# Antibody substitutions against a PilZ domain-containing protein

The starting design was an antibody Fv, with chains VH and VL, set against a PilZ domain-containing protein.

Target sequence: MAAPKKRETRKSMKQPAWITLEGGFAVRHCLVQDISTAGAKLTLQDAAALPATIRLAFARDARTGRLCQVVWRRGASVGVKFIGK

Starting design: VH: EVQLVQSGAEVKKPGESLRISCKGSGYTFTLYLIEWVRQMPGKGLEWMGDIYPYLSVITYSPSFQGHVTISADKSISTAYLQWSSLKASDTAMYYCARNLNESDNVIAYWGQGTLVTVSS VL: DIVMTQTPLSLPVTPGEPASISCKSSQSLYFEQLGVNQLTWYLQKPGQSPQLLIYWASNRASGVPDRFSGSGSGTDFTLKISRVEAEDVGVYYCQNSLYNPDTFGQGTKLEIK

A model of the two together, with the target as the first chain:
Amino acid sequence: MAAPKKRETRKSMKQPAWITLEGGFAVRHCLVQDISTAGAKLTLQDAAALPATIRLAFARDARTGRLCQVVWRRGASVGVKFIGK
Amino acid sequence: EVQLVQSGAEVKKPGESLRISCKGSGYTFTLYLIEWVRQMPGKGLEWMGDIYPYLSVITYSPSFQGHVTISADKSISTAYLQWSSLKASDTAMYYCARNLNESDNVIAYWGQGTLVTVSS
Amino acid sequence: DIVMTQTPLSLPVTPGEPASISCKSSQSLYFEQLGVNQLTWYLQKPGQSPQLLIYWASNRASGVPDRFSGSGSGTDFTLKISRVEAEDVGVYYCQNSLYNPDTFGQGTKLEIK
């Protein structure tokens, strides 16, 4: 039996999280405002300055994060796709 | 020594405005969520919404959207819950609370509560 | 909205005996990005603010006696008290904090009989 069909439904949340940069030496606070199996919408300060690839962590430990591609930016918000671990 | 100290009890009439406060101390105020929870007399707990002061992001429960305003003043480490026109049904205990750690949304540290009584 | 259903709603117990409270959610509370179930338990003692007991389904908060334990995953969760003491009287709430809006169970009133 094949695995169940993956849902793309975005679910609203208010999950604090971290964006890590420069191999884990630079961290930014963000808030995850919605999430799906494929990606997330984040709010953060200085969203325009984010590089195209970031690591999104849900704990202070950077090794627990997800590799993400920034796919859009709008004001203080960015959309990301999960592209690895 | 995380502390959340709320403003004192209020007795109001229907139609009056009200702002109650929640002052945080013993931690970096801006980096933690402040939650608001209502408890009507003899009833359970109801999440009203929260604010993340670092980003000024406010989230409301659909049940309270448009009925209350959540805000914060970062310069004095204080969050607010506000009504423009109180109803008798707003009579309740109102709690503010902070999440456990910067990276979670576990409600952990609770204020002492503010009793709001709305009657003619 | 995620509906949280607690059973029983009233729980009379004899001091020294065990107690168990069930909490079921209408959707899974498992947050795979963090690997935890975002289910929280609170105790509200008479006349007091709620206090955190258990977070992420099974983690005891600081200062909570080890007679309290939480278990379960997905949609089914249990709070257990191995030996009830008089100070455990109050109303117990479970809570979803995974997806908005946060929701609480209706509460379980634990009383000494």

Residues were numbered sequentially along each chain, without an antibody numbering scheme. Binder residues carry a VH or VL prefix, and unprefixed residues belong to the target. All structures and binding effects were model predictions, so experiments might show something different.

VL lay along the target's K11–M13 loop and against I35 and F58. CDR-H2 covered H29–L31 and T43–Q45, CDR-H3 met Q15 and W18, and both chains touched K14. Each mutant was compared with the parent sequence, meaning the best design up to that point.

## Around target S12–P16

The first substitution was VH D104Q, at a CDR-H3 aspartate that only grazed Q15 and P16. In the binder, it was predicted to weaken binding to the target. The glutamine merely brushed Q15, and VH L33 gained contact with K14. These small changes did not explain the loss.

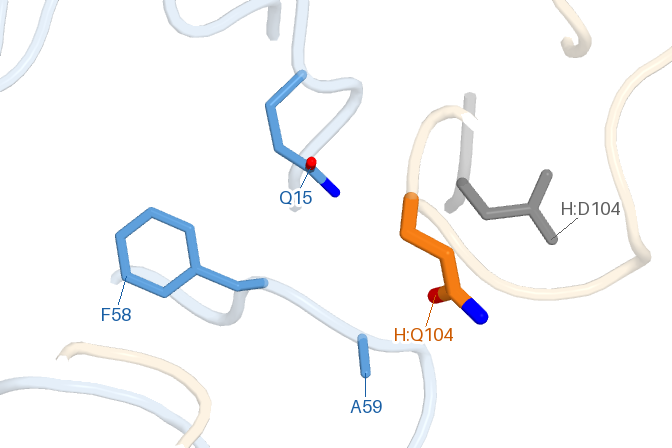
VH D104Q near target Q15, F58 and A59, with the old side chain gray, the new one orange and target residues blue. Only one of the repeated predictions is pictured each time, with dashes for its possible hydrogen bonds; a bond that most other predictions lack is treated as absent in the text.

VH L33V shortened a CDR-H1 leucine that rested on P16. What it did to predicted binding was weaken it. Valine touched K14 instead, and although VH E35 gained a salt bridge to that lysine, VL F31 lost I35. The shorter side chain may have been unable to reach the proline ring.

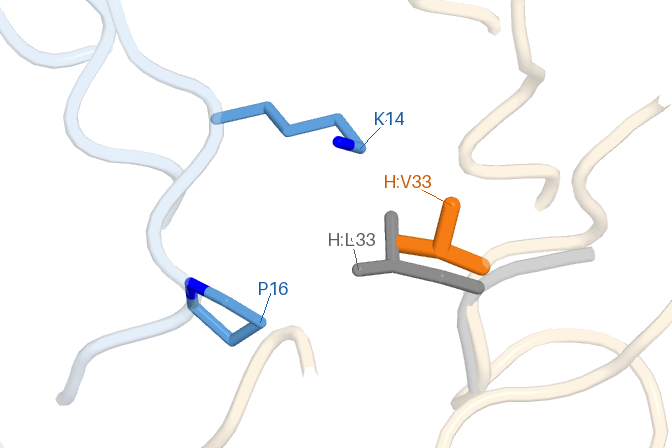
VH L33V with target K14 and P16.

VL N100E replaced a CDR-L3 asparagine that lay against S12 and M13 and hydrogen-bonded to S12, including backbone to backbone. It probably impaired binding, the model indicated. Glutamate kept the hydrogen bonds but no longer packed against S12, and VL D102 lost its salt bridge to K14. A longer, charged residue seemed to fit this loop less well.

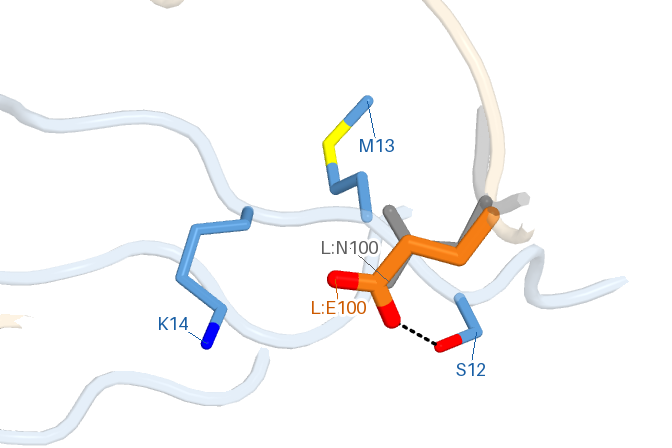
VL N100E with target S12, M13 and K14.

## Target L31 and the F58 patch

VH T59W enlarged a CDR-H2 threonine that scarcely reached K14. This substitution was predicted to weaken binding to the target. Tryptophan lay against K14 and L31, and VL N100 gained a hydrogen bond to K14, but VH Y54 lost its backbone bond to Q45. The bulky ring may have shifted CDR-H2.

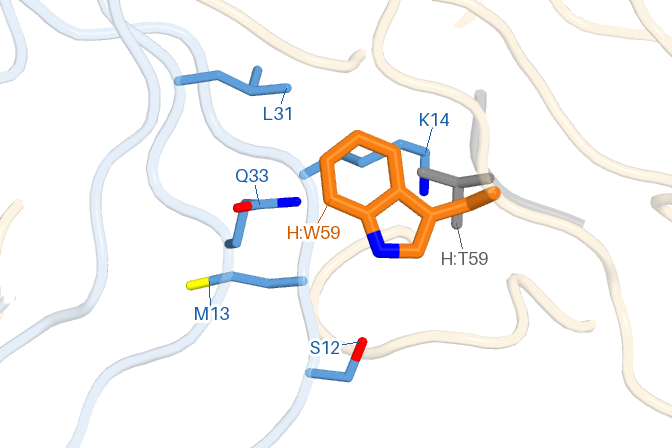
VH T59W with target S12, M13, K14, L31 and Q33.

VH V57I added a carbon to a CDR-H2 valine sitting on L31 and T43. Its computed effect on binding was to weaken it. Isoleucine kept both neighbors and reached target Q33, while VL N100 again bonded to K14. The contacts offered no clear reason for the decline.

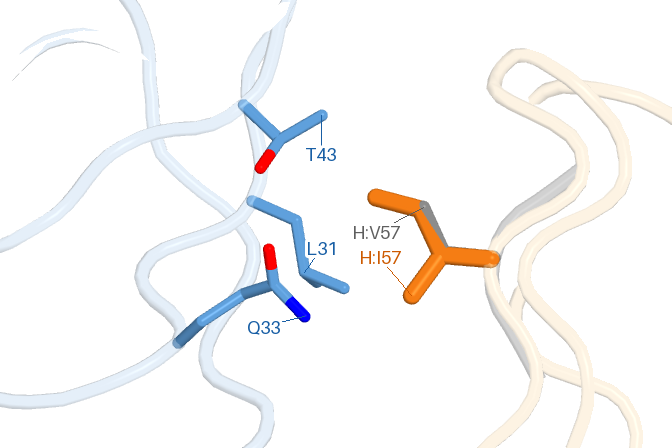
VH V57I with target L31, Q33 and T43.

VL Q33V replaced a CDR-L1 glutamine lying against I35 and F58. By the prediction, it probably made no difference to binding. Valine suited these nonpolar neighbors and added F82, and VH S103 reached F58. Lost contacts between VH V57 and T43, and between VL F31 and Q15, may have offset the gains.

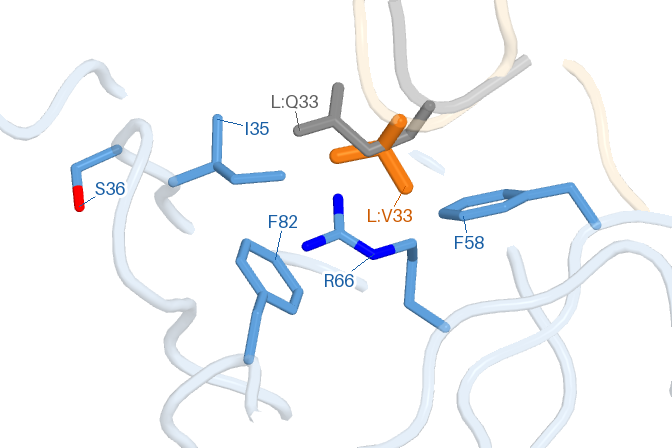
VL Q33V with target I35, S36, F58, R66 and F82.

The next mutant combined VH L55Y, VH T59E and VL Q33F. The CDR-H2 leucine had touched C30, T43 and L44, the threonine had grazed K14, and the glutamine had met I35 and F58. Together the substitutions were predicted to weaken binding. VH Y55 added L31, Q45 and a hydrogen bond to the H29 backbone, VL F33 added R66 and F82, and VH E59 only brushed S12. Elsewhere, the VH Y54 backbone bond to Q45, the VH N105 bond to Q15 and the VL F31 contact with M13 disappeared. No single substitution could be blamed.

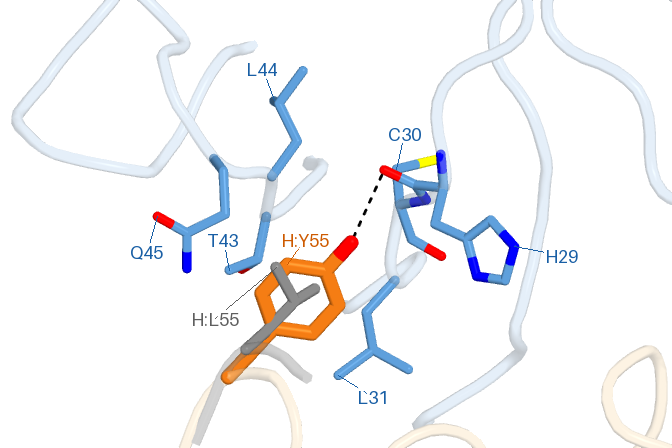
VH L55Y with target H29, C30, L31, T43, L44 and Q45.

VH Y52Q removed a CDR-H2 aromatic ring that leaned on L31. What it did to modelled binding was leave it about as it was. Glutamine still met L31, although VH L31 and VH Y54 lost H29 and VH L33 lost P16. The ring appeared dispensable in this parent sequence.

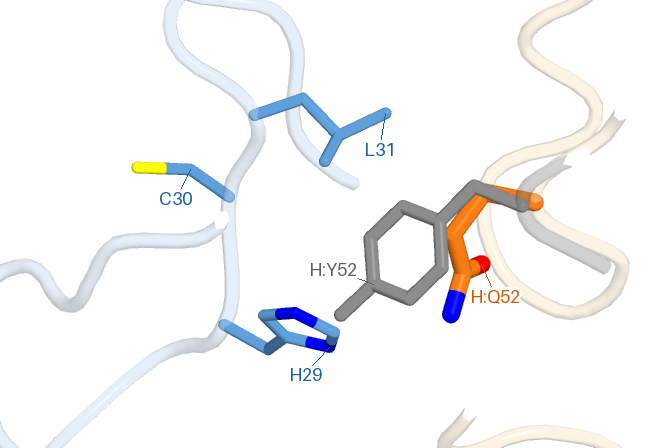
VH Y52Q with target H29, C30 and L31.

## Target K11–K14

VH E35D shortened a CDR-H1 glutamate at the fringe of K14. The model suggested that it probably made no difference to binding. Aspartate stayed equally peripheral and kept the charge, which likely accounted for the result.

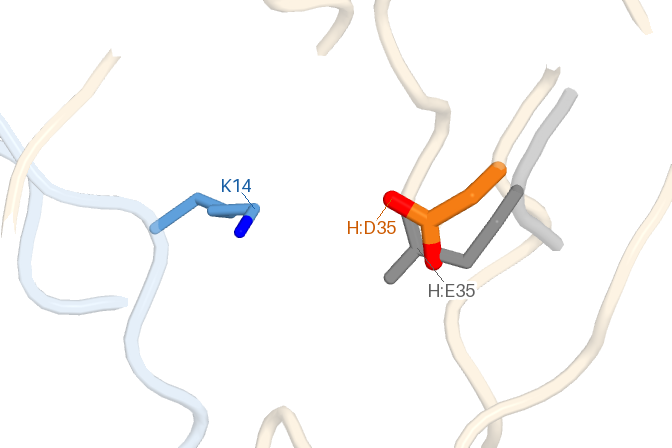
VH E35D with target K14.

VL Y99W enlarged a CDR-L3 tyrosine resting on K11 and M13. It was predicted to strengthen binding to the target, and this mutant became the parent sequence. Tryptophan kept both contacts and reached I35, plausibly covering more nonpolar surface. Contacts also shifted toward K14, which gained a salt bridge from VH E35, a hydrogen bond from VH N105 and packing from VH T59. Meanwhile Q15 lost VH N105, VL F31 and VL Q38.

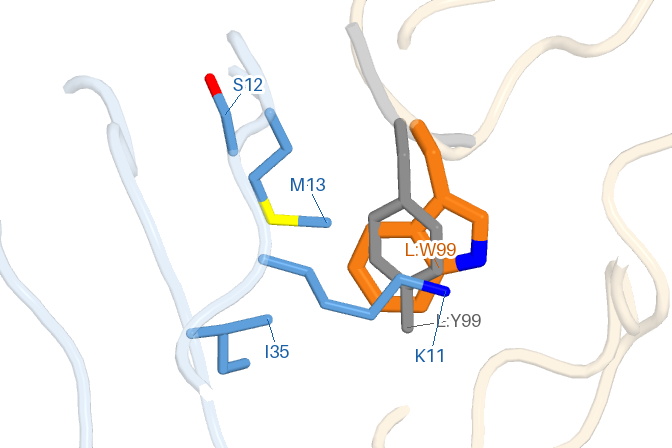
VL Y99W with target K11, S12, M13 and I35.

## Target Q45, W18 and the F58–R60 loop

VH Y54R replaced a CDR-H2 tyrosine that lay against H29 and Q45 and hydrogen-bonded to Q45 through both backbone and side chain. Its effect on predicted binding was to weaken it sharply. Arginine retained only H29. The VH E35 salt bridge also went, as did the contacts of VH L31 with H29 and VH L55 with target L31. Losing the hold on Q45 may have loosened this side of the interface.

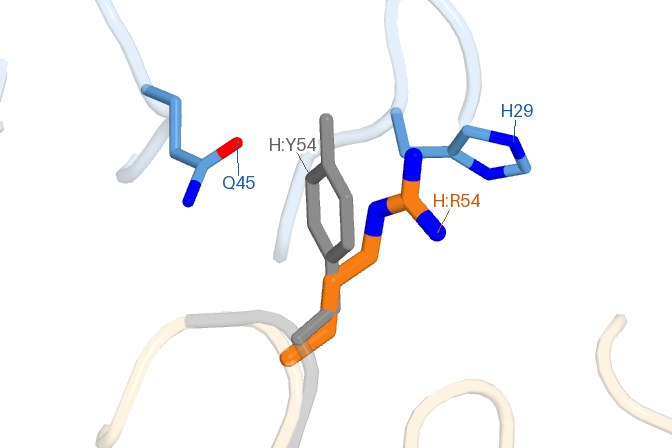
VH Y54R with target H29 and Q45.

VH S103D altered a CDR-H3 serine that touched W18, bonded to Q15 through its own backbone and hydrogen-bonded to the F58 backbone. It probably impaired binding, according to the model. Aspartate kept Q15 and W18 and reached A59 and R60, but the F58 bond vanished, along with the VH E35 salt bridge. Serine's hydroxyl can donate a hydrogen bond and a carboxylate cannot, which may have mattered here.

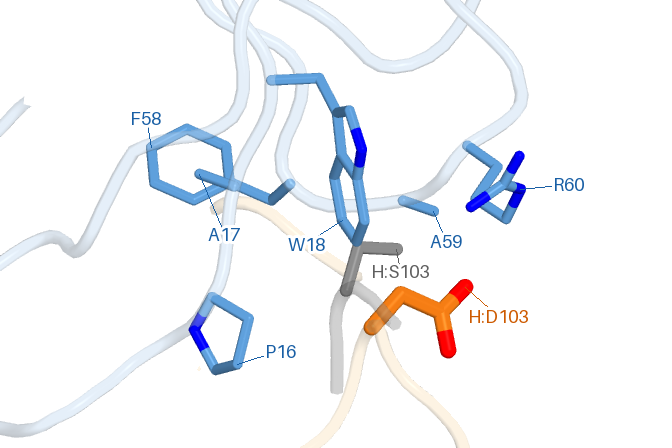
VH S103D with target P16, A17, W18, F58, A59 and R60.

Another mutant combined VH Y54R, VH E102D and VL Q33F. In the parent sequence, the tyrosine held H29 and Q45, and the CDR-H3 glutamate touched W18 and formed a salt bridge with R60. The glutamine met I35, F58 and F82 and hydrogen-bonded to R66. The combination was predicted to strengthen binding, and all three substitutions were carried forward.

VH R54 now hydrogen-bonded to Q45. VH D102 kept W18 and R60, adding a hydrogen bond to W18 and a backbone bond to H29. VL F33 spread across I35, S36, F58, R66 and F82. VH Y52 also gained a bond to H29, while VH L55 and VH V57 lost some packing. Credit could not be divided: the arginine alone had sharply lowered predicted binding, and the phenylalanine had appeared in a losing combination, so their effects seemed to depend on their surroundings.

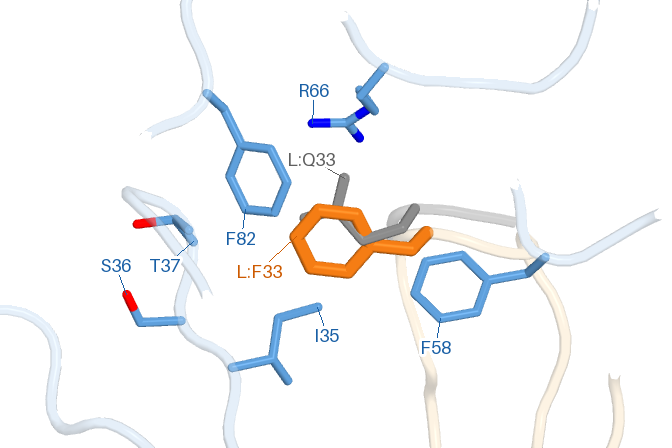
VL Q33F with target I35, S36, T37, F58, R66 and F82.

## Target K14 and the T43–Q45 edge

VH L33F put a ring in place of the leucine, which now touched both K14 and P16. What it did to computed binding was leave it essentially unchanged. Phenylalanine kept both and added target L31, but VH L31 lost W18 and H29, and VH W47 lost K14. Unlike valine, it preserved the P16 contact, perhaps explaining why it was tolerated.

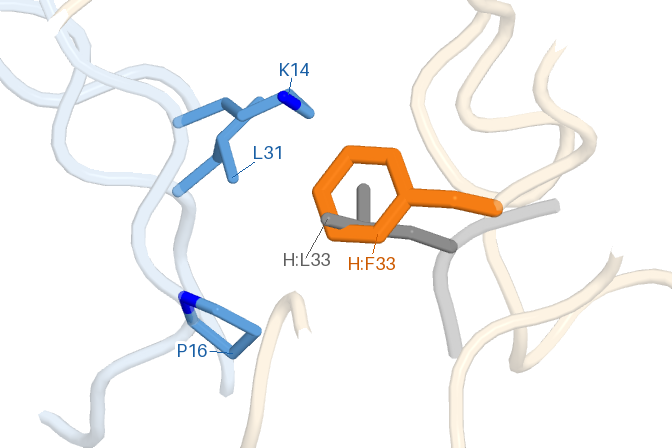
VH L33F with target K14, P16 and L31.

VH D50S replaced a CDR-H2 aspartate that still lay against K14 but no longer formed its original salt bridge. It probably improved binding, the model indicated, and the mutant became the parent sequence. Serine touched the same lysine and nothing else changed, so the contacts did not explain the gain. One possibility was relief from burying an unpaired charge near other acidic residues.

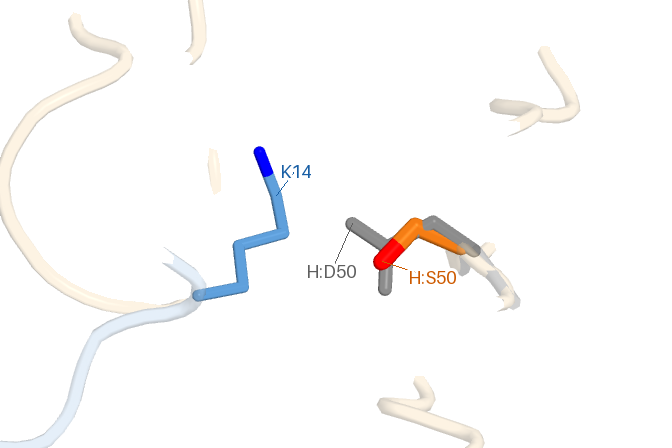
VH D50S with target K14.

VL D102P removed a CDR-L3 aspartate that formed a salt bridge with K14. This substitution was predicted to leave binding to the target about as it was. Proline rested against the lysine, while VH N105 gained packing and hydrogen bonds there, possibly compensating for the lost charge pair.

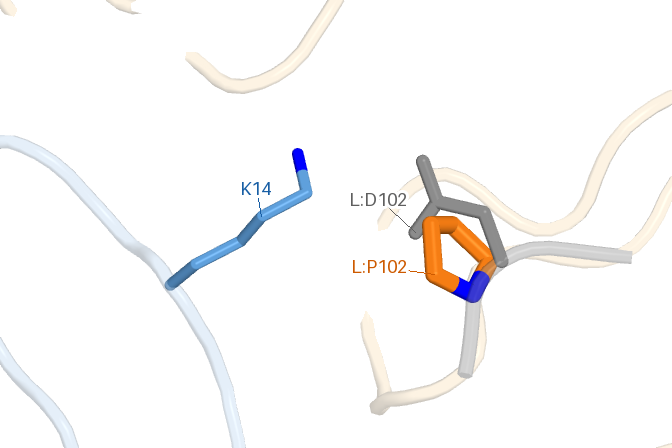
VL D102P with target K14.

VH L55M exchanged the leucine, now on T43, L44 and Q45, for a more flexible nonpolar residue. Its effect on predicted binding was negligible. Methionine kept the same neighbors, VH Y52 bonded to the C30 backbone, and VH V57 regained T43. Either side chain seemed able to cover this edge.

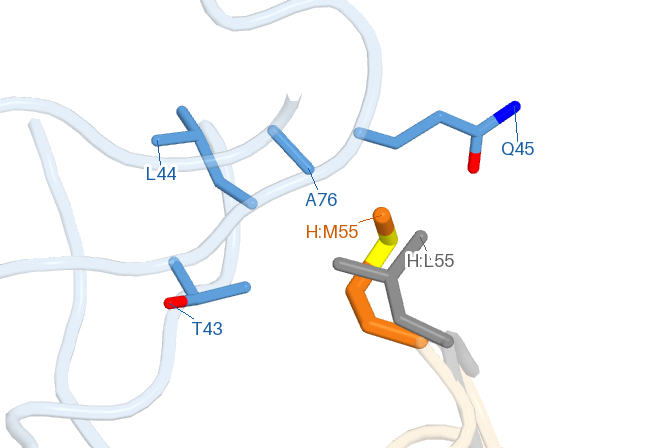
VH L55M with target T43, L44, Q45 and A76.

## What the predictions favored

The best design carried VH D50S, VH Y54R, VH E102D, VL Q33F and VL Y99W. Its predicted binding was far better than that of the starting design, and its interface was modelled with confidence.

Final design: VH: EVQLVQSGAEVKKPGESLRISCKGSGYTFTLYLIEWVRQMPGKGLEWMGSIYPRLSVITYSPSFQGHVTISADKSISTAYLQWSSLKASDTAMYYCARNLNDSDNVIAYWGQGTLVTVSS VL: DIVMTQTPLSLPVTPGEPASISCKSSQSLYFEFLGVNQLTWYLQKPGQSPQLLIYWASNRASGVPDRFSGSGSGTDFTLKISRVEAEDVGVYYCQNSLWNPDTFGQGTKLEIK

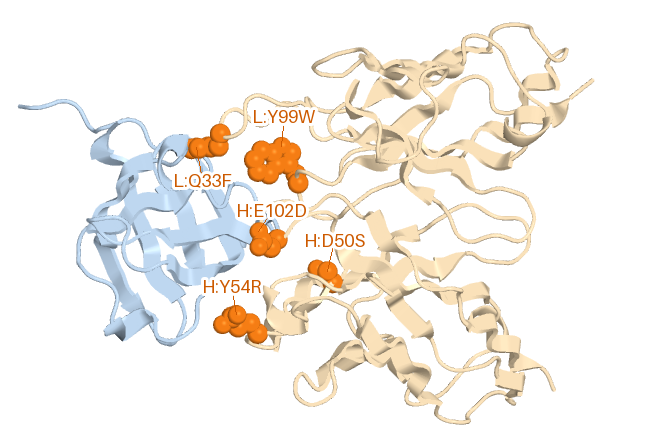
The final complex, with the target pale blue, the binder pale orange and side chains that differ from the start shown as orange spheres.

The predictions favored aromatic cover for the target's M13, I35, F58 and F82. Tryptophan at VL position 99 helped by itself, alongside VL F31, while VL F33 was supported only as part of a combination. Around K14, they favored small, neutral VH S50, with VH E35 and VL D102 supplying salt bridges, though the latter was replaceable.

Short polar side chains suited the sites with close hydrogen bonds: VL N100 at S12, VH S103 at Q15 and F58, and, within the same combination, VH D102 at W18 and R60. Leucine or phenylalanine at VH position 33 covered P16, and leucine or methionine at VH position 55 covered T43–Q45. At VH position 54, a hydrogen bond to Q45 appeared important, and arginine provided it only with its accompanying substitutions.

The predictions argued against acidic replacements for VL N100 or VH S103, glutamine for VH D104, shrinking VH L33, and enlarging VH V57 or VH T59. Extra contacts at a substituted residue were a poor guide by themselves, since they often came with losses elsewhere in the interface.